# Designing a helical binder for a viral chitin-binding domain

How does a binder grip a surface that is both greasy and charged? The target is a chitin-binding type-2 domain-containing protein from Cnaphalocrocis medinalis granulovirus. Its site mixes nonpolar Leu113, Leu117, Pro118 and Leu121 with acidic Asp110, Glu120 and Glu123 and basic Lys115. Covering the first group risks cutting the others off from water.

Target sequence: MLNRQHKQRETIGDWYNNRNTPDIENCQQYYNRLGILMSCPHDQRFDIVNTHDCRHYYLTNCKNRYNASFISCENIYNMLPTIEPFRNCNQYIDCSNNHLYTCPPQHNYDIELQKCLPKELVECGSRE

The starting binder has 63 residues and two helices: QPSSSDTIEELAEKLRENIKILRILQKKLKKSKNSGDSEKIRKEIRELRKESRKLLLEYIALQ

The two are predicted to dock like this:
Amino acid sequence: MLNRQHKQRETIGDWYNNRNTPDIENCQQYYNRLGILMSCPHDQRFDIVNTHDCRHYYLTNCKNRYNASFISCENIYNMLPTIEPFRNCNQYIDCSNNHLYTCPPQHNYDIELQKCLPKELVECGSRE
Amino acid sequence: QPSSSDTIEELAEKLRENIKILRILQKKLKKSKNSGDSEKIRKEIRELRKESRKLLLEYIALQ
Repeated sequence: MLNRQHKQRETIGDWYNNRNTPDIENCQQYYNRLGILMSCPHDQRFDIVNTHDCRHYYLTNCKNRYNASFISCENIYNMLPTIEPFRNCNQYIDCSNNHLYTCPPQHNYDIELQKCLPKELVECGSRE
Repeated sequence: QPSSSDTIEELAEKLRENIKILRILQKKLKKSKNSGDSEKIRKEIRELRKESRKLLLEYIALQ
């Protein structure tokens, strides 16, 4: 049985929502605008609050959806990606050599811009 | 005539101003007691942060 068969017709509400929609149980999954089931990258979850797109694990509020744990550098079997945020907002890690870096004083690591910025400009999300 | 050569200094001044405002808003958010006020403050922080990150990238590109 294919899950897609339950979406044979577009409703009026669906055409007003010209955007991605969440999977109701798994924060790492969503349906794209064509109704196709997609998965976020292993370090991302589907953000229903701001972007309606995959966003980094630390920046996503999954609400009631299942949110599998993320650990920095856990999935580097193919050496991708090499720079990741760390659980402390002022730190990041180079997964290629496991070197932990700390931002300068009063700076935090911005996940989306991949650089240390003044702490007032950085959304820490669930980081410390 | 005013030119783009003074743009770096103008960006820096705006960034410093925005960071001060963000500090005030973040302090206000910590003290907020009801969810309606907190959500309005969070929206203001998000919008000012978005603007300031754009300004910072422009400042860096002009160095």

All structures and outcomes here come from computation, not from measured affinities. Each round mutates the best design so far, called the reference, and is compared with it.

## Round 1: Leu22→Ala, Arg53→Leu

The binder's Leu22 rests against the target's Glu120, while Arg53 forms salt bridges with Asp110 and Glu112 and touches Leu113. With both swapped, does the predicted hold change?

Yes, it weakens sharply, and no reliable pose emerges. Lost packing, lost charge pairing or both could be responsible.

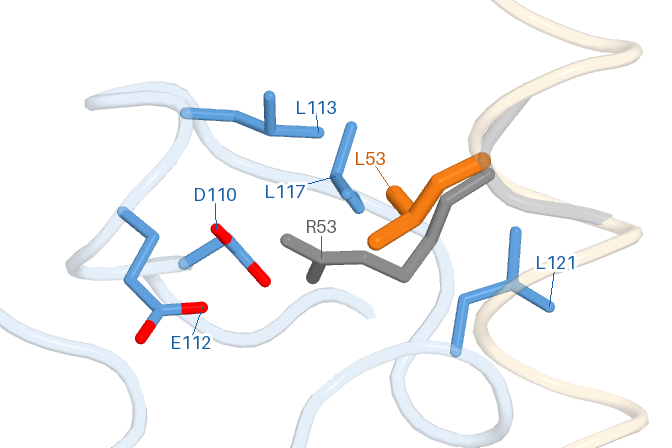
Arg53→Leu overlaid on the reference pose near Asp110, Glu112 and Leu113, with the old side chain gray, the new one orange and target residues blue. Dashes in these pictures mark polar contacts in a single prediction; only those that persist from model to model count as bonds in the text.

## Round 2: Arg46→Lys, Ser52→Ile

Binder Arg46 only grazes the target's Asn50, as Ser52 does Leu121. Is predicted binding worse or better with these mutations?

Much worse, with no dependable placement on the target. Such faint original contacts do not explain the drop.

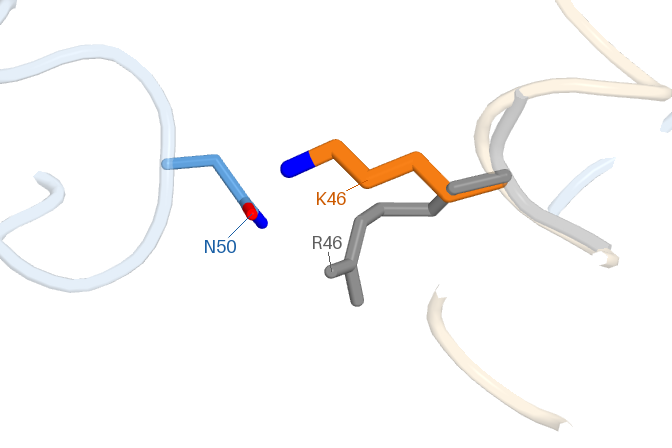
Arg46→Lys overlaid on the reference pose beside target Asn50.

## Round 3: Leu22→Phe, Arg49→Leu, Leu57→Asn

Binder Arg49 hydrogen-bonds to the backbone of target Glu120 and Val122 and lies against Leu121. Leu22 meets Glu120, and Leu57 meets Leu113. Is this variant a predicted improvement or a regression?

A large regression, leaving the pose uncertain. Leucine's side chain cannot make arginine's hydrogen bonds, though either other mutation could also be at fault.

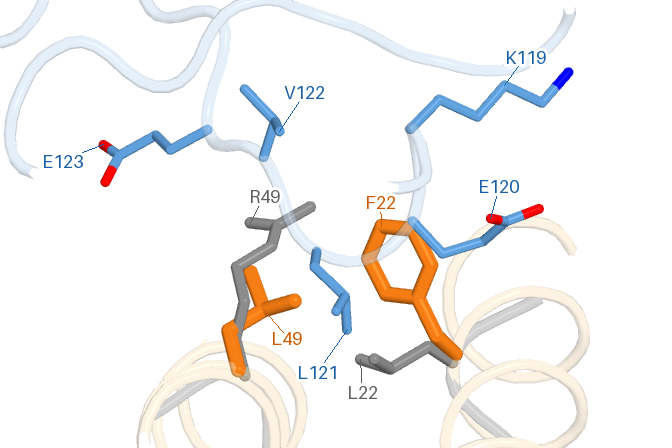
Arg49→Leu and Leu22→Phe overlaid on the reference pose near target Glu120, Leu121 and Val122.

## Round 4: Leu22→Lys

Here only the binder's Leu22, which leans on target Glu120, changes. Is lysine an upgrade?

No, it is a steep predicted downgrade, without a convincing pose. An opposite charge nearby is no guarantee of a salt bridge, and leucine's compact nonpolar shape probably suits this spot better.

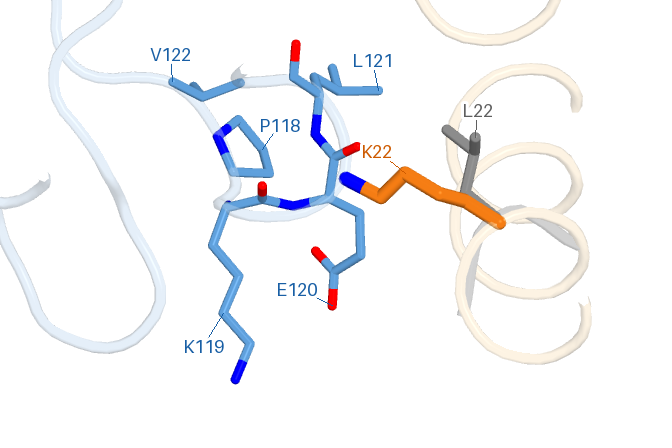
Leu22→Lys overlaid on the reference pose near target Glu120 and Leu121.

## Round 5: Arg49→Gln, Leu56→Tyr

Binder Arg49 bonds to the target backbone at Glu120 and Val122, and Leu56 touches Leu117. Does replacing them reduce the predicted hold?

No, it becomes far firmer, and this variant becomes the reference. Gln49 keeps both backbone bonds and the Leu121 contact, while Tyr56 spans Leu117, Pro118 and Leu121.

Other binder residues adjust. Arg53 gives up Glu112 but gains Leu117 and a hydrogen bond to Leu121's backbone, Arg46 settles against Asn50, and Ile19 leaves Pro118 and Leu121. The ring's broader nonpolar coverage plausibly helps, but neither mutation is tested alone.

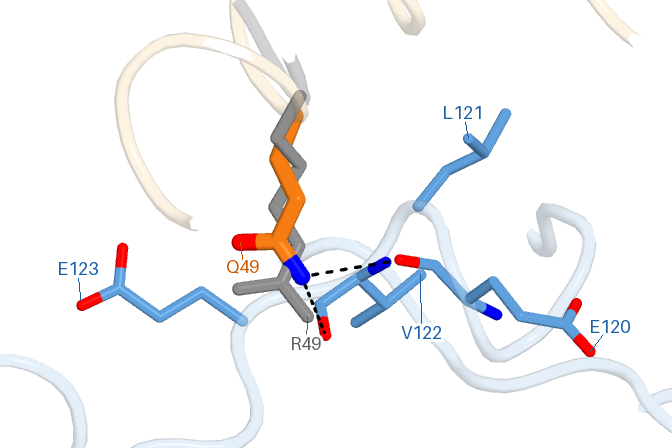
Arg49→Gln beside target Glu120, Leu121 and Val122.

## Round 6: Leu22→Ala, Arg53→Ile, Leu57→Met

Binder Arg53 now pairs with target Asp110, bonds to Leu121's backbone and lies along Leu113, Leu117 and Leu121. Leu22 touches Glu120, and Leu57 touches Leu113 and Lys115. What is the predicted outcome of changing all three?

A large reduction in binding, with no settled pose. Isoleucine lacks arginine's polar tip and alanine lacks leucine's bulk, so there are at least two suspects.

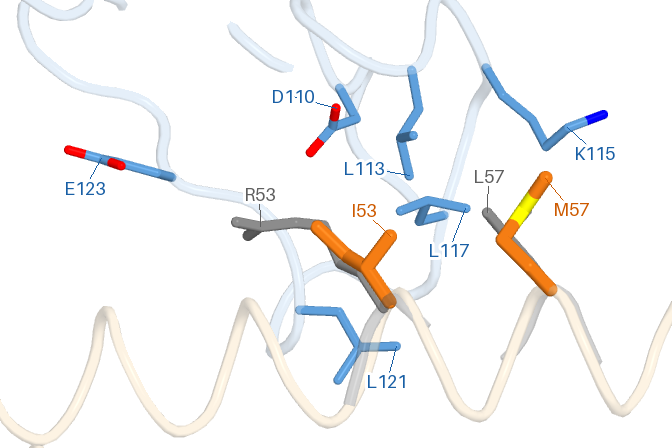
Arg53→Ile and Leu57→Met overlaid on the reference pose near target Asp110, Leu113 and Lys115.

## Round 7: Ile19→Asn, Gln49→Glu

Binder Ile19 sits against target Glu120, and Gln49 bonds to the backbone there and at Val122. Does the modelled binder hold on any differently after these swaps?

Yes, it loses hold badly and has no trustworthy pose. Glutamate resembles glutamine in shape, but cannot donate hydrogen bonds and brings negative charge near Glu120. Making position 19 polar may also cost packing.

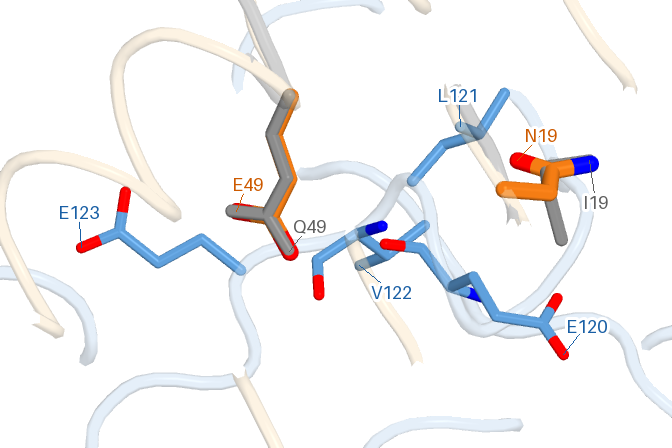
Gln49→Glu and Ile19→Asn overlaid on the reference pose near target Glu120 and Val122.

## Round 8: Arg46→Tyr, Arg53→Met

In this comparison, binder Arg46 hydrogen-bonds to target Asn50 and pairs with Glu123. Arg53 links Asp110 to the leucine patch. Is predicted binding worse or better without these arginines?

Far worse, and the placement is unresolved. Both salt bridges become impossible, which may explain it. Methionine can imitate arginine's stem but not its charge.

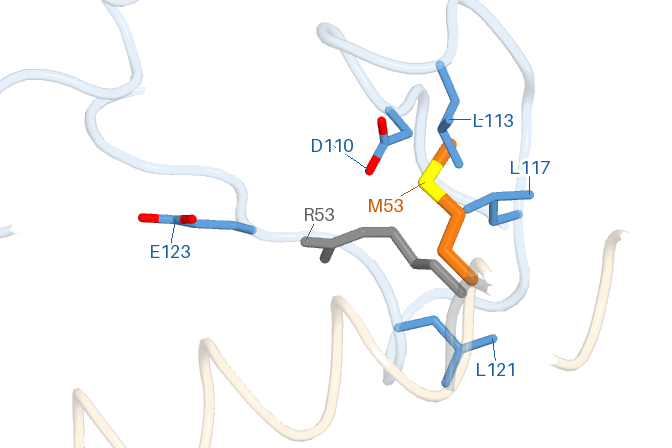
Arg53→Met overlaid on the reference pose near target Asp110, Leu113, Leu117 and Leu121.

## Round 9: Leu22→Phe, Glu39→Asp

Binder Leu22 contacts target Glu120, whereas Glu39 merely brushes Val49. Do these mutations improve on the reference or regress?

The prediction is a severe regression, with no credible pose. Phe22 is the likelier cause, since every variant replacing Leu22 fares badly, although Asp39 cannot be excluded.

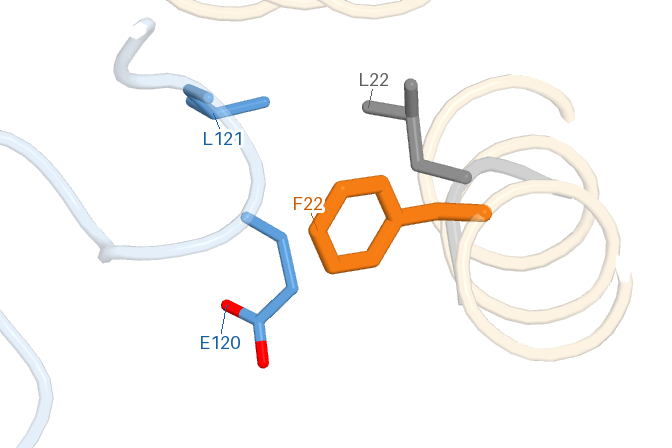
Leu22→Phe near target Glu120 and Leu121.

## Round 10: Ile60→Glu

The binder's Ile60, near the end of the second helix, has no lasting target contact. Is glutamate an upgrade?

Yes, a predicted upgrade, and it is carried forward. Glu60 forms a salt bridge with the target's Lys115, likely helping by adding a charge pair at the edge of the nonpolar patch.

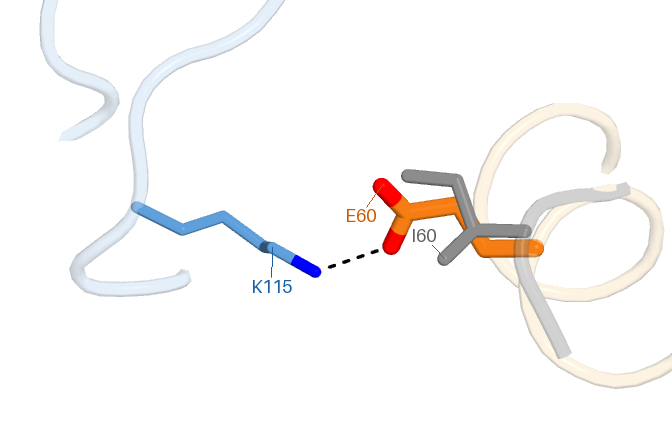
Ile60→Glu beside target Lys115.

## Round 11: Thr7→Arg

Binder Thr7, early in the first helix, makes no steady contact with the target. Does arginine there loosen the predicted hold?

No, it is essentially unaffected, and the reference stays. Arg7 finds no partner either. A hydrogen bond from binder Gln26 to target Glu120's backbone disappears at no evident cost.

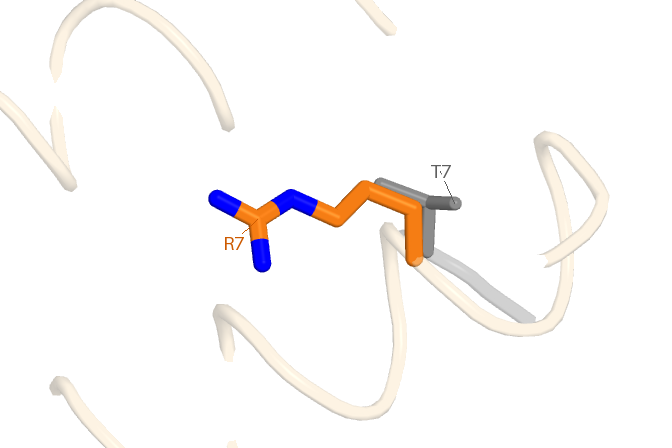
Thr7→Arg, with no target residue close enough to draw.

## Round 12: Gln1→Ser, Pro2→Met, Lys20→Glu

Binder Gln1 and Pro2 lie in the opening loop and Lys20 in the first helix, none consistently touching the target. What happens to predicted binding?

It improves, giving a new reference. The replacements make no steady target contacts either, so the interface does not explain the gain.

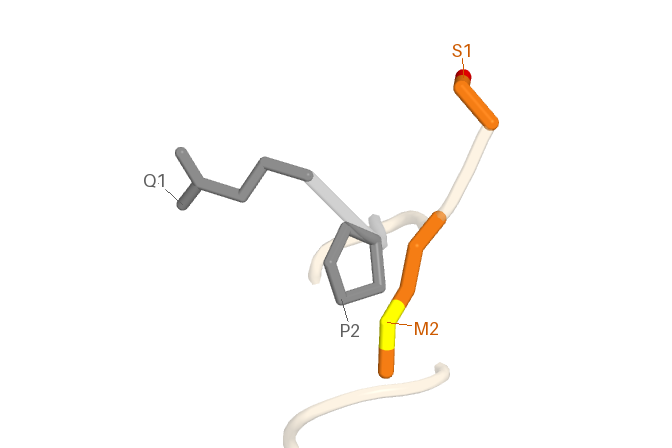
Gln1→Ser and Pro2→Met, with the old binder overlaid on the new pose and no target residue close enough to draw.

## Round 13: Lys40→Glu

Binder Lys40, in the second helix, has no regular partner on the target. Does reversing its charge alter the predicted hold?

Not really, so the mutation is not kept. Glu40 also stays clear of the target, which probably accounts for the tolerance.

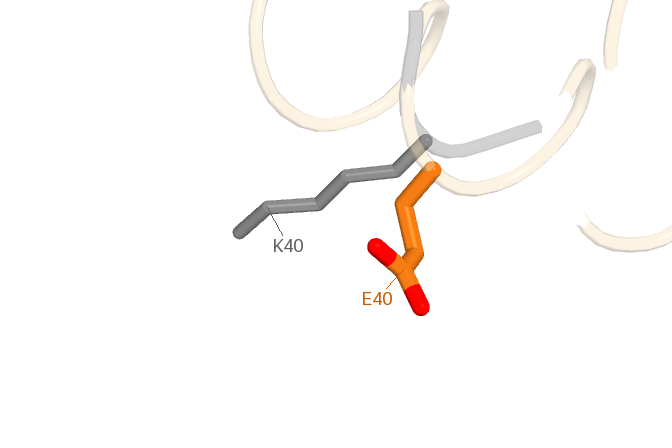
Lys40→Glu, with no target residue close enough to draw.

## Round 14: Ser4→Asp, Ile21→Met, Lys54→Pro

These three helical binder positions all lack stable target contacts. Is predicted binding worse or better after mutating them?

Neither, and the reference stands. The new residues remain off the interface, while binder Leu57 picks up target Lys115. Proline usually disrupts helices, so this result is no assurance of stable folding.

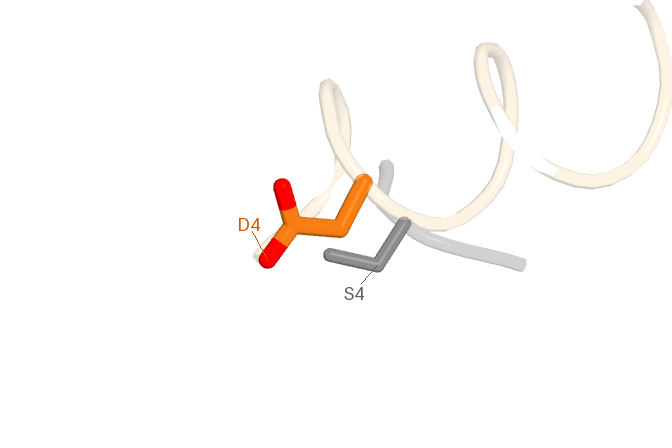
Ser4→Asp, with no target residue close enough to draw.

## Round 15: Thr7→Arg, Asp37→Thr, Leu57→Met

Of these binder residues, only Leu57 steadily touches the target, at Leu113. Is the variant a predicted improvement or a regression?

It performs on par and is not adopted. Met57 keeps Leu113 and reaches Lys115, while Arg7 and Thr37 engage nothing. Methionine seems an adequate nonpolar substitute, pointing round 6's loss toward positions 22 and 53.

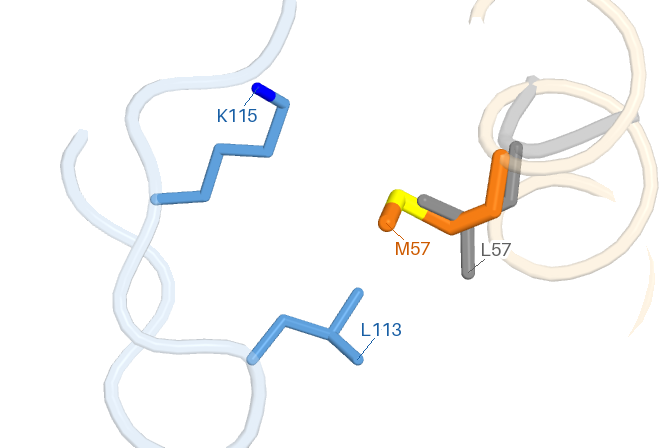
Leu57→Met beside target Leu113 and Lys115.

## Round 16: Arg23→Tyr, Arg46→Tyr, Gln49→Arg

Binder Arg23 forms a salt bridge with target Glu120, Arg46 rests on Asn50, and Gln49 bonds to the backbone of Glu120 and Val122. Is this combination an upgrade?

No, it is a predicted downgrade and is set aside. Tyr46 still touches Asn50, and Arg49 keeps the backbone bonds and adds packing against Val122. However, Tyr23 and Leu22 no longer engage Glu120. That lost grip is a plausible cause, though no mutation is isolated.

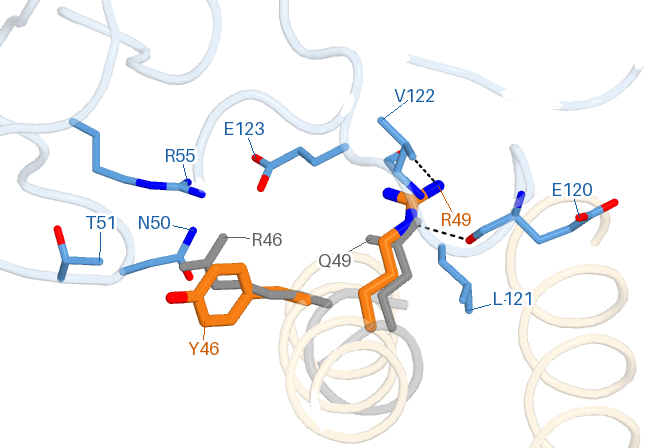
Gln49→Arg and Arg46→Tyr near target Asn50, Glu120, Val122 and Glu123.

## What this target wants from a binder

The best design comes from round 12 and carries Gln1→Ser, Pro2→Met, Lys20→Glu, Arg49→Gln, Leu56→Tyr and Ile60→Glu. It has a confidently modelled interface and is predicted to bind far better than the start.

Final sequence: SMSSSDTIEELAEKLRENIEILRILQKKLKKSKNSGDSEKIRKEIRELQKESRKLYLEYEALQ

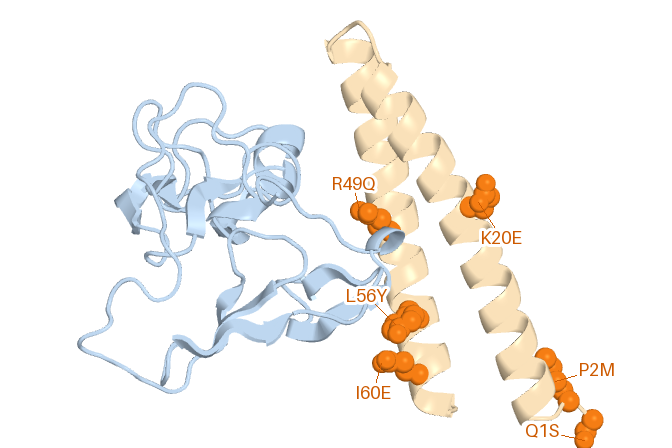
The final complex, with the target pale blue, the binder pale orange and side chains differing from the start as orange spheres.

On the binder's first helix, the predictions favor nonpolar Ile19 and Leu22 with positive Arg23 around the target's Glu120. On the second, they favor a hydrogen-bond donor at 49 for the target backbone, with glutamine in the best design. Arg53 joins Asp110 to the leucine patch, and Arg46 rests on Asn50. Aromatic Tyr56 covers Leu117, Pro118 and Leu121, leucine or methionine at 57 meets Leu113, and acidic Glu60 pairs with Lys115.

The predictions argue against replacing Leu22, putting leucine or glutamate at 49, or making 53 nonpolar, although only Leu22→Lys is tested alone. Overall, they favor covering the target's nonpolar patch while giving its neighbouring charges and exposed backbone suitable partners.